# Mutating a minibinder against a bacterial DUF5659 protein

The binder covers a mostly helical surface of a bacterial DUF5659 domain-containing protein. Leucines, alanines and a valine make much of this surface nonpolar, alongside a short glycine-threonine-threonine loop and polar aspartate, histidine, glutamine and arginine side chains.

Target sequence: MVSAARAYEEIVDFLAAGTTPGTLVAFRPSEGTRARVSYLIDREKTDSLSSEERSELDHYLQLEHLMRLAKARARHLMTS

Starting minibinder, 86 residues: MSKKKYDKKVEKEFLAFLEKLAVLLAVGELLKSEKALKKIKKEHRKAVRKLERNGYLEIPSVVATVDIVSALLDFTEKKRKKMAAQ

Backbone model:
């Protein structure tokens, strides 16, 4: 029996490991992360999210927003 | 009949902090510089206190943002300490 990683863990690991502007712009969550997020969204649609799952989804969405800000800054740095 | 209204200057200041953080992440500065990491952690704590004083911590999306930034900065600090111990 294998525990699934939380949806936001891959992105946190990526950012904390240090990146360059080009690597950041190219970053895409793995299929595993996308599948986890899809699972959480499906559970939300059926009102089946646990409090922990709701927290996980909320954290992922806010981290994804921060990632979009960081990618925008990285693109700007690459063109200046 | 007025509804509670959040101070837009406080919101703008928090967004500016997030933009500053986004730049530091894009260039990888937080892992490379203990000084930069300490400075941004201090700025984050100040931003959180201002959000709290102005009622923003009752908004779930704001709390999630504060939590994930705290987790990211703490994890980065752990990585820096591990590297410094080599």
């Amino acid at each position: 029996m294998v525990s699934a990683a939380r949806a936001y863990e891959e992105i946190v690991d990526f950012l904390a490991a240090g990146t360059t502007p080009g690597t950041l712009v190219a970053f895409r969550p793995s299929e595993g992360t996308r599948a986890r997020v899809s699972y959480l969204i499906d559970r939300e649609k059926t009102d089946s999210l646990s409090s922990e799952e709701r927290s996980e989804l909320d954290h992922y969405l806010q981290l994804e927003h921060l990632m979009r800000l960081a990618k925008a800054r990285a693109r700007h740095l690459m063109t200046s | 009949m007025s509804k509670k209204k959040y101070d837009k200057k406080v919101e703008k200041e928090f967004l500016a902090f997030l933009e500053k953080l986004a730049v530091l992440l894009a260039v990888g500065e937080l892992l490379k510089s203990e000084k930069a990491l300490k400075k941004i952690k201090k700025e984050h704590r100040k931003a959180v206190r201002k959000l709290e004083r102005n009622g923003y911590l009752e908004i779930p999306s704001v709390v999630a943002t504060v939590d994930i930034v705290s987790a990211l900065l703490d994890f980065t600090e752990k990585k820096r300490k591990k590297m410094a111990a080599q």

All structures and all effects on binding are computed rather than measured. Each round mutates the parent sequence, meaning the best binder so far.

## Round 1: Val23→Ala/Lys79→Asn

Q: What follows from shortening side chains in binder helices 1 and 3?

A: Predicted binding is stronger, and both mutations carry forward. Ala23 keeps valine's contact with target Arg73. Where lysine rests against target Ala16, Asn79 hydrogen-bonds to its backbone. That bond may help, but neither mutation is tested alone.

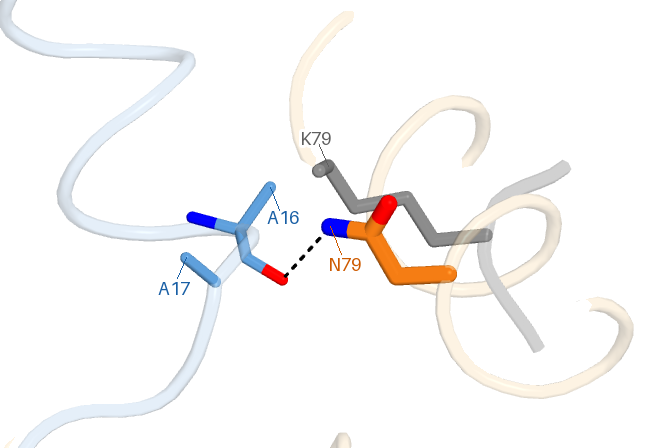
Lys79→Asn near target Ala16 and Ala17, with the old side chain gray, the new one orange and target residues blue. Here and below, any dashes link polar atoms that lie close in one sampled model; only those that persist from model to model count as bonds in the text.

## Round 2: Thr76→Ile/Asn79→Ala

Q: How does a less polar helix 3 fare?

A: It ranks worse and is dropped. Ile76 meets target Ala16 more fully than threonine, but Ala79 has no amide to bond there. Binder Gly28 also loses its backbone hydrogen bond to target Thr19. The added packing seemingly cannot repay these losses.

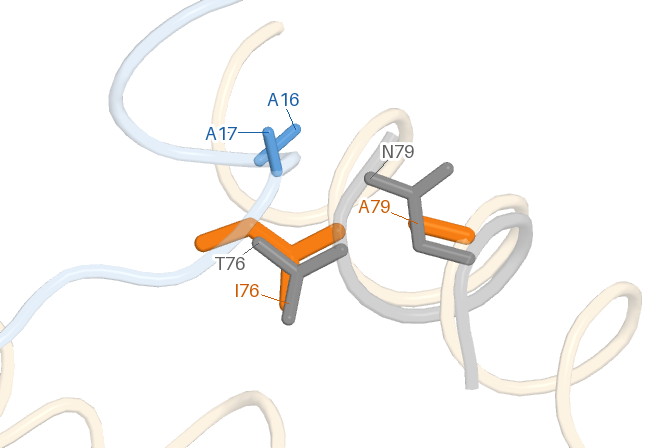
Thr76→Ile/Asn79→Ala beside target Ala16 and Ala17.

## Round 3: Ala26→Glu/Gly28→Glu

Q: What do glutamates do in helix 1 and the following loop?

A: Predicted affinity decreases sharply, and no reliable bound arrangement emerges. In the parent sequence, Ala26 lies against target Arg73 and Ala74, while Gly28 bonds to target Thr19. Such close quarters may exclude long, charged side chains.

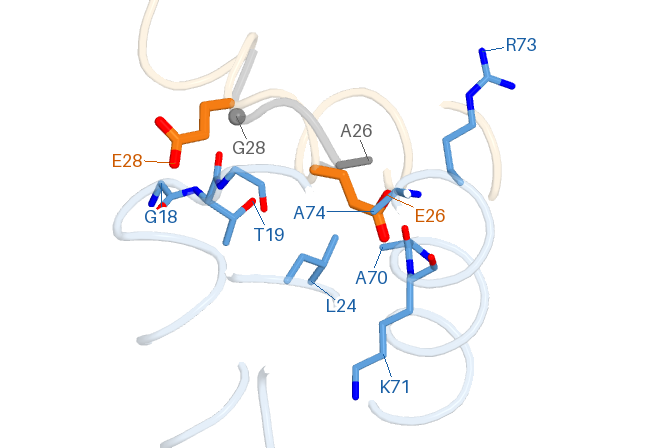
Ala26→Glu/Gly28→Glu overlaid on the parent pose, near target Thr19, Arg73 and Ala74.

## Round 4: Leu72→Ile

Q: Does moving a side-chain branch in helix 3 matter?

A: The mutation is predicted to be advantageous and joins the parent sequence. Leucine contacts target Leu15 and Ala16, whereas isoleucine contacts Val12 and Leu15. With size unchanged, its shape probably suits this nonpolar patch better.

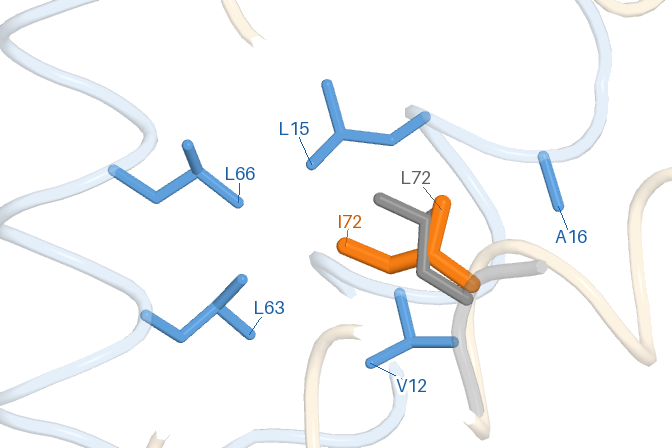
Leu72→Ile among target Val12, Leu15 and Ala16.

## Round 5: Leu25→Tyr

Q: How does an aromatic ring serve at this helix 1 position?

A: The variant ranks far worse and cannot be placed with confidence. Leu25 nestles against target Leu15 and Leu66, its backbone bonding to Thr19. Tyrosine is plausibly too bulky or polar for that spot.

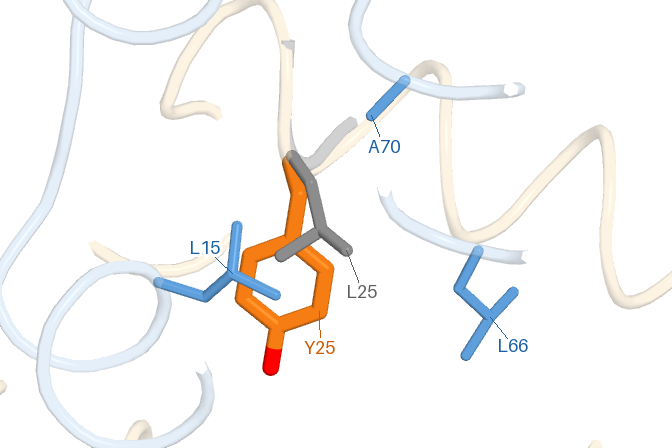
Leu25→Tyr with target Leu15, Leu66 and Ala70.

## Round 6: Leu25→Arg/Ala64→Leu

Q: What about charge there, plus bulk in helix 3?

A: Predicted binding is much weaker, with no dependable pose. Arginine would bring charge among the target's leucines, and Leu64 might crowd target Asp58 and His59, which alanine already touches. Either could be responsible.

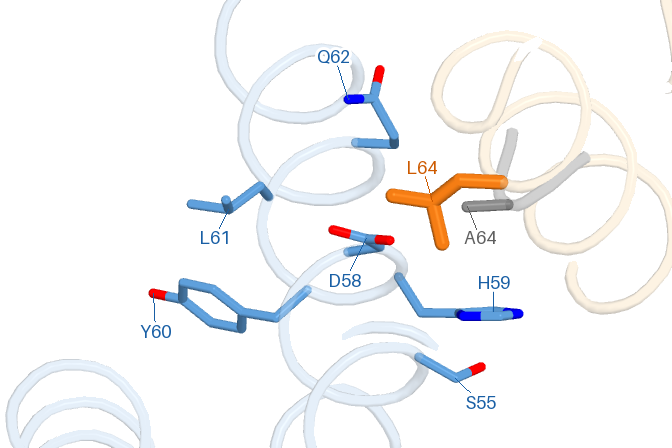
Ala64→Leu superimposed on the parent pose, near target Asp58, His59 and Gln62.

## Round 7: Gly28→Gln/Thr65→Asn

Q: How do amides fare in the loop and helix 3?

A: They are predicted to be severely damaging, leaving the binder's placement uncertain. Gly28 and Thr65 hydrogen-bond to target Thr19 and Gln62, respectively. Those bonds may depend on glycine's backbone freedom and threonine's hydroxyl geometry.

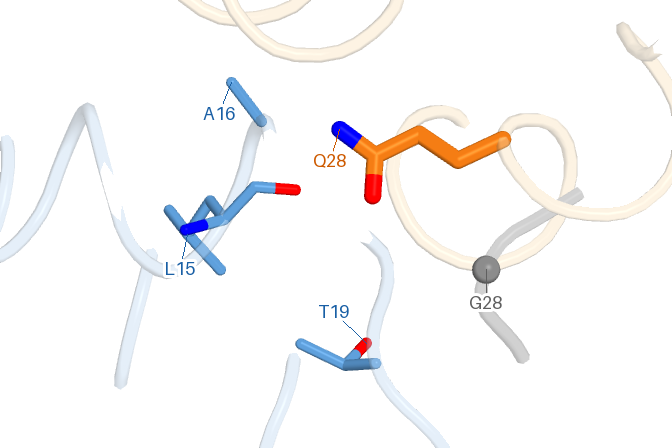
Gly28→Gln laid over the parent pose, beside target Leu15, Ala16 and Thr19.

## Round 8: Val27→Ile

Q: What does an extra carbon do late in helix 1?

A: It is predicted to be tolerated, ranking about the same, so Val27 stays. Both side chains only graze target Thr19, Pro21 and Leu77, which probably explains the indifference.

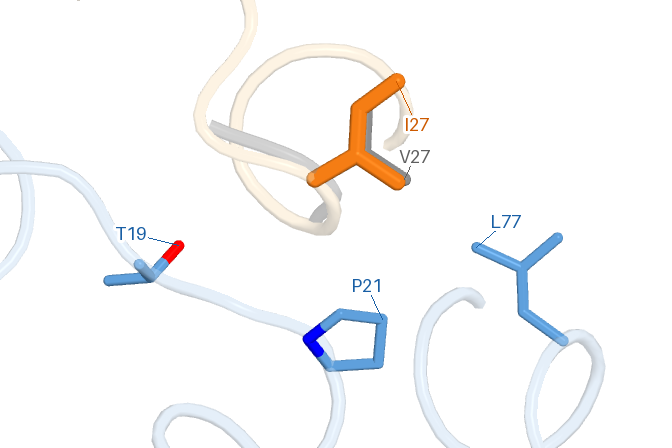
Val27→Ile near target Thr19, Pro21 and Leu77.

## Round 9: Glu19→Arg/Ile68→Met

Q: What if a charge reversal in helix 1 accompanies methionine in helix 3?

A: Predicted affinity decreases greatly, and the model finds no convincing complex. Binder Glu19 forms a salt bridge with target Arg73, which arginine would likely repel. Flexible methionine may also fit target His59 and Leu63 less snugly than Ile68. The effects cannot be separated.

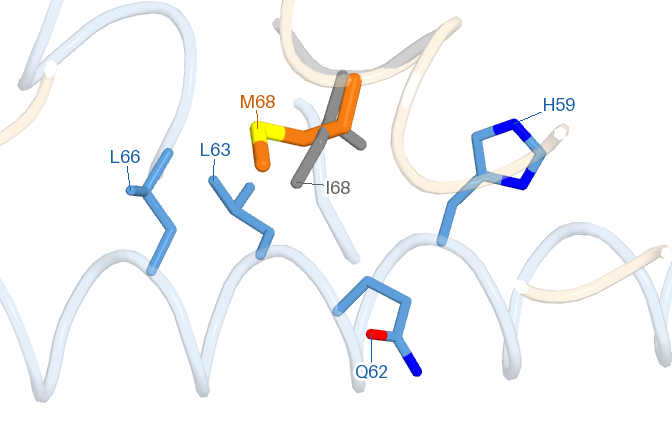
Ile68→Met overlaid on the parent pose, near target His59 and Leu63.

## Round 10: Asp67→Ser

Q: Does removing this helix 3 charge change anything?

A: Predicted binding is essentially unchanged, and Asp67 remains. Serine, like aspartate, hydrogen-bonds to target His59, suggesting that this contact needs no negative charge.

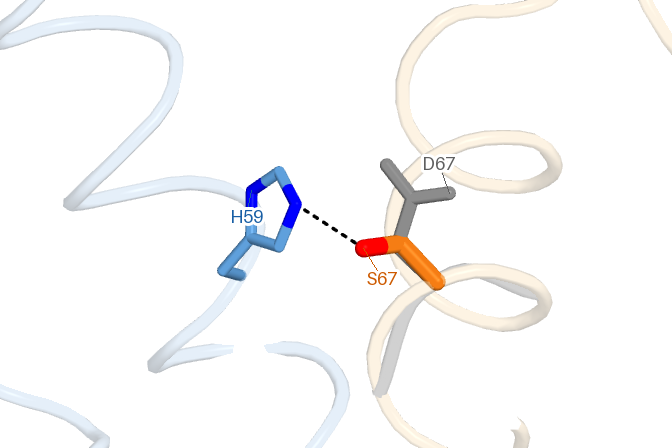
Asp67→Ser beside target His59.

## Round 11: Ala26→Ile/Thr76→Ile

Q: How do isoleucines in helices 1 and 3 rank?

A: Far worse, with no trustworthy pose. Ala26 already touches target Arg73 and Ala74, and Thr76 touches target Ala16. Isoleucine may overfill the space at 26, although Thr76→Ile also appears in the poorer variant of round 2.

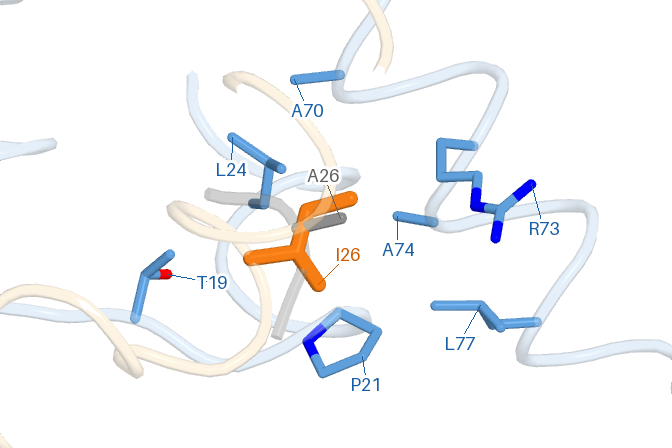
Ala26→Ile among target Pro21, Ala70, Arg73 and Ala74.

## Round 12: Ala22→Phe/Phe75→Tyr

Q: What comes of adding a ring to helix 1 and a hydroxyl to helix 3?

A: Predicted binding is far weaker. Phe22 keeps target Ala70 but trades Leu69 for Leu66, while Tyr75 reaches target Asp13 as well as Val12. Binder Leu21, Ala23 and Leu25 each lose a contact, suggesting that the new ring displaces helix 1.

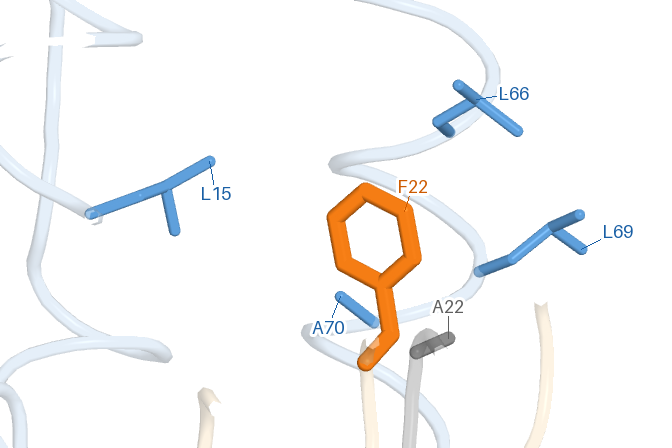
Ala22→Phe near target Leu66, Leu69 and Ala70.

## Round 13: Ala26→Val/Phe75→Ala

Q: What if position 26 grows while position 75 shrinks?

A: Predicted affinity increases, and both mutations enter the parent sequence. Val26 retains target Arg73 and Ala74, adds Pro21 and Ala70, and bonds through its backbone to Thr19. Ala75 largely releases target Val12, which binder Ala71 now contacts. Valine plausibly fills a small hollow, offsetting lost contacts with target Leu66 and Gly18, but its contribution is not isolated.

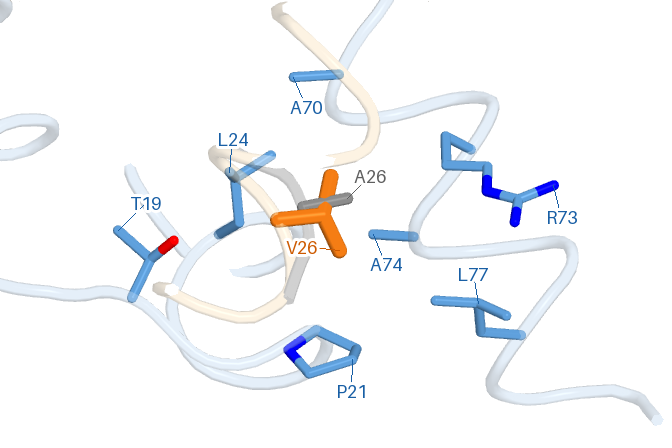
Ala26→Val among target Thr19, Pro21, Ala70, Arg73 and Ala74.

## Round 14: Ile68→Val/Leu73→Phe

Q: How does helix 3 respond to two nonpolar swaps?

A: The ranking hardly moves, so neither is kept. Val68 preserves isoleucine's contacts with target His59 and Leu63, and binder position 73 has no lasting target contact with either side chain.

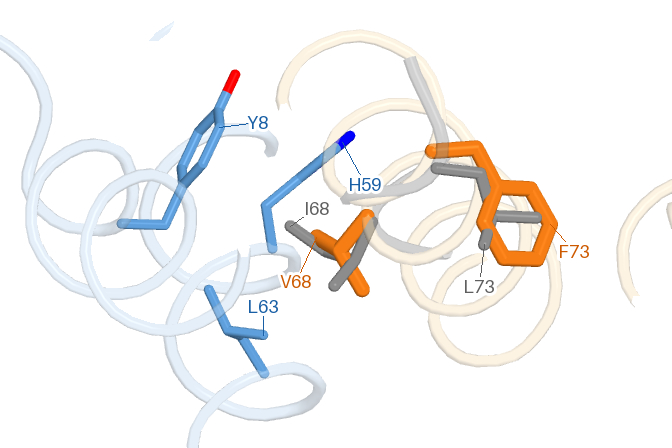
Ile68→Val/Leu73→Phe with target Tyr8, His59 and Leu63.

## Round 15: Ala64→Glu/Thr76→Tyr

Q: What about an acid and a ring on the same helix?

A: The pair is predicted to be highly damaging. Tyr76 improves on threonine's glancing contact, packing against target Leu15 and Ala16 and bonding to the Leu15 backbone. However, Glu64 inherits alanine's place beside target Asp58, where repulsion between negative charges may outweigh those gains.

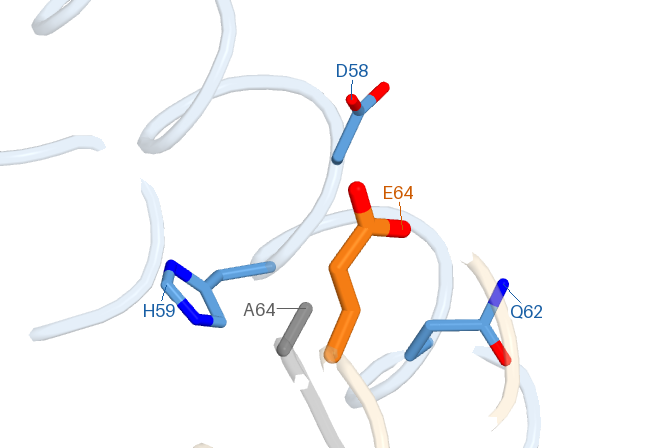
Ala64→Glu beside target Asp58, His59 and Gln62.

## Round 16: Val26→Gln

Q: How does a longer, polar side chain compare with valine?

A: It ranks far worse. Glutamine still touches target Arg73 and Ala74 and bonds to the latter's backbone, but loses Pro21, Ala70 and the Thr19 bond. The new hydrogen bond apparently cannot replace a compact nonpolar fit.

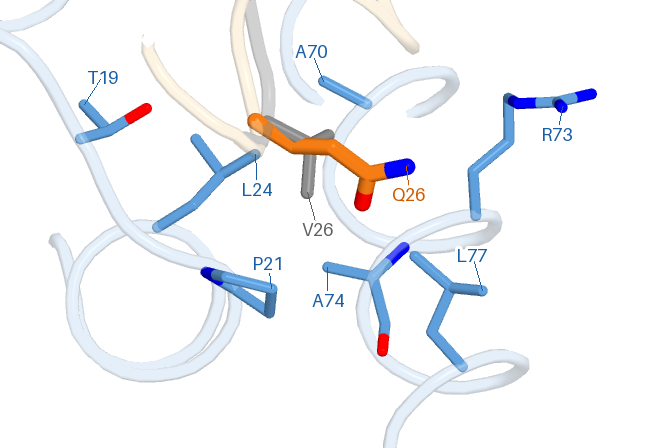
Val26→Gln near target Pro21, Ala70, Arg73 and Ala74.

## Round 17: Val26→Trp/Thr76→Met

Q: What do larger nonpolar side chains do at these positions?

A: Predicted affinity decreases steeply. Met76 settles against target Ala16. Trp26 keeps target Pro21 and reaches Leu24 and Leu77, but abandons Ala70, Arg73 and Ala74. Binder positions 26 and 28 both lose their bonds to target Thr19, suggesting that tryptophan pries the backbones apart.

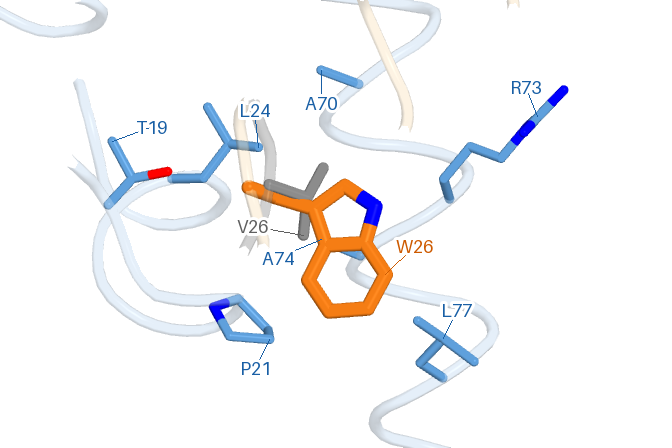
Val26→Trp among target Thr19, Pro21, Leu24 and Leu77.

## What the target wants from a binder

The best design comes from round 13 and carries Val23→Ala/Ala26→Val/Leu72→Ile/Phe75→Ala/Lys79→Asn. It ranks far better than the start, with a confidently predicted interface.

Final sequence: MSKKKYDKKVEKEFLAFLEKLAALLVVGELLKSEKALKKIKKEHRKAVRKLERNGYLEIPSVVATVDIVSAILDATEKNRKKMAAQ

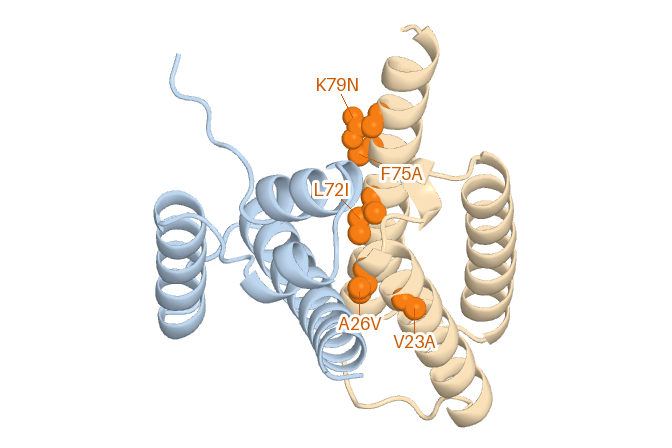
The final complex, with the target pale blue, the binder pale orange and side chains differing from the start as orange spheres.

On binder helix 1, the predictions favor compact nonpolar residues: alanines at 22 and 23 against target Leu69, Ala70 and Arg73, and valine at 26 between target Pro21 and Ala74. They also favor keeping Leu25 and Gly28, whose backbones join that of Val26 in bonding to target Thr19.

On helix 3, they favor alanine at 64, isoleucine or valine at 68, and isoleucine at 72 against target Val12 and Leu15. Polar side chains supply hydrogen bonds: Thr65 to target Gln62, aspartate or serine at 67 to target His59, and Asn79 to the backbone of target Ala16. Position 75 appears not to need a ring.

The clearest things to avoid are tyrosine at 25 and glutamine at 26, each tested alone. Paired mutations also argue, less directly, against bulk at 22, 26, 28 or 64, arginine at 25, and like charges facing target Asp58 or Arg73.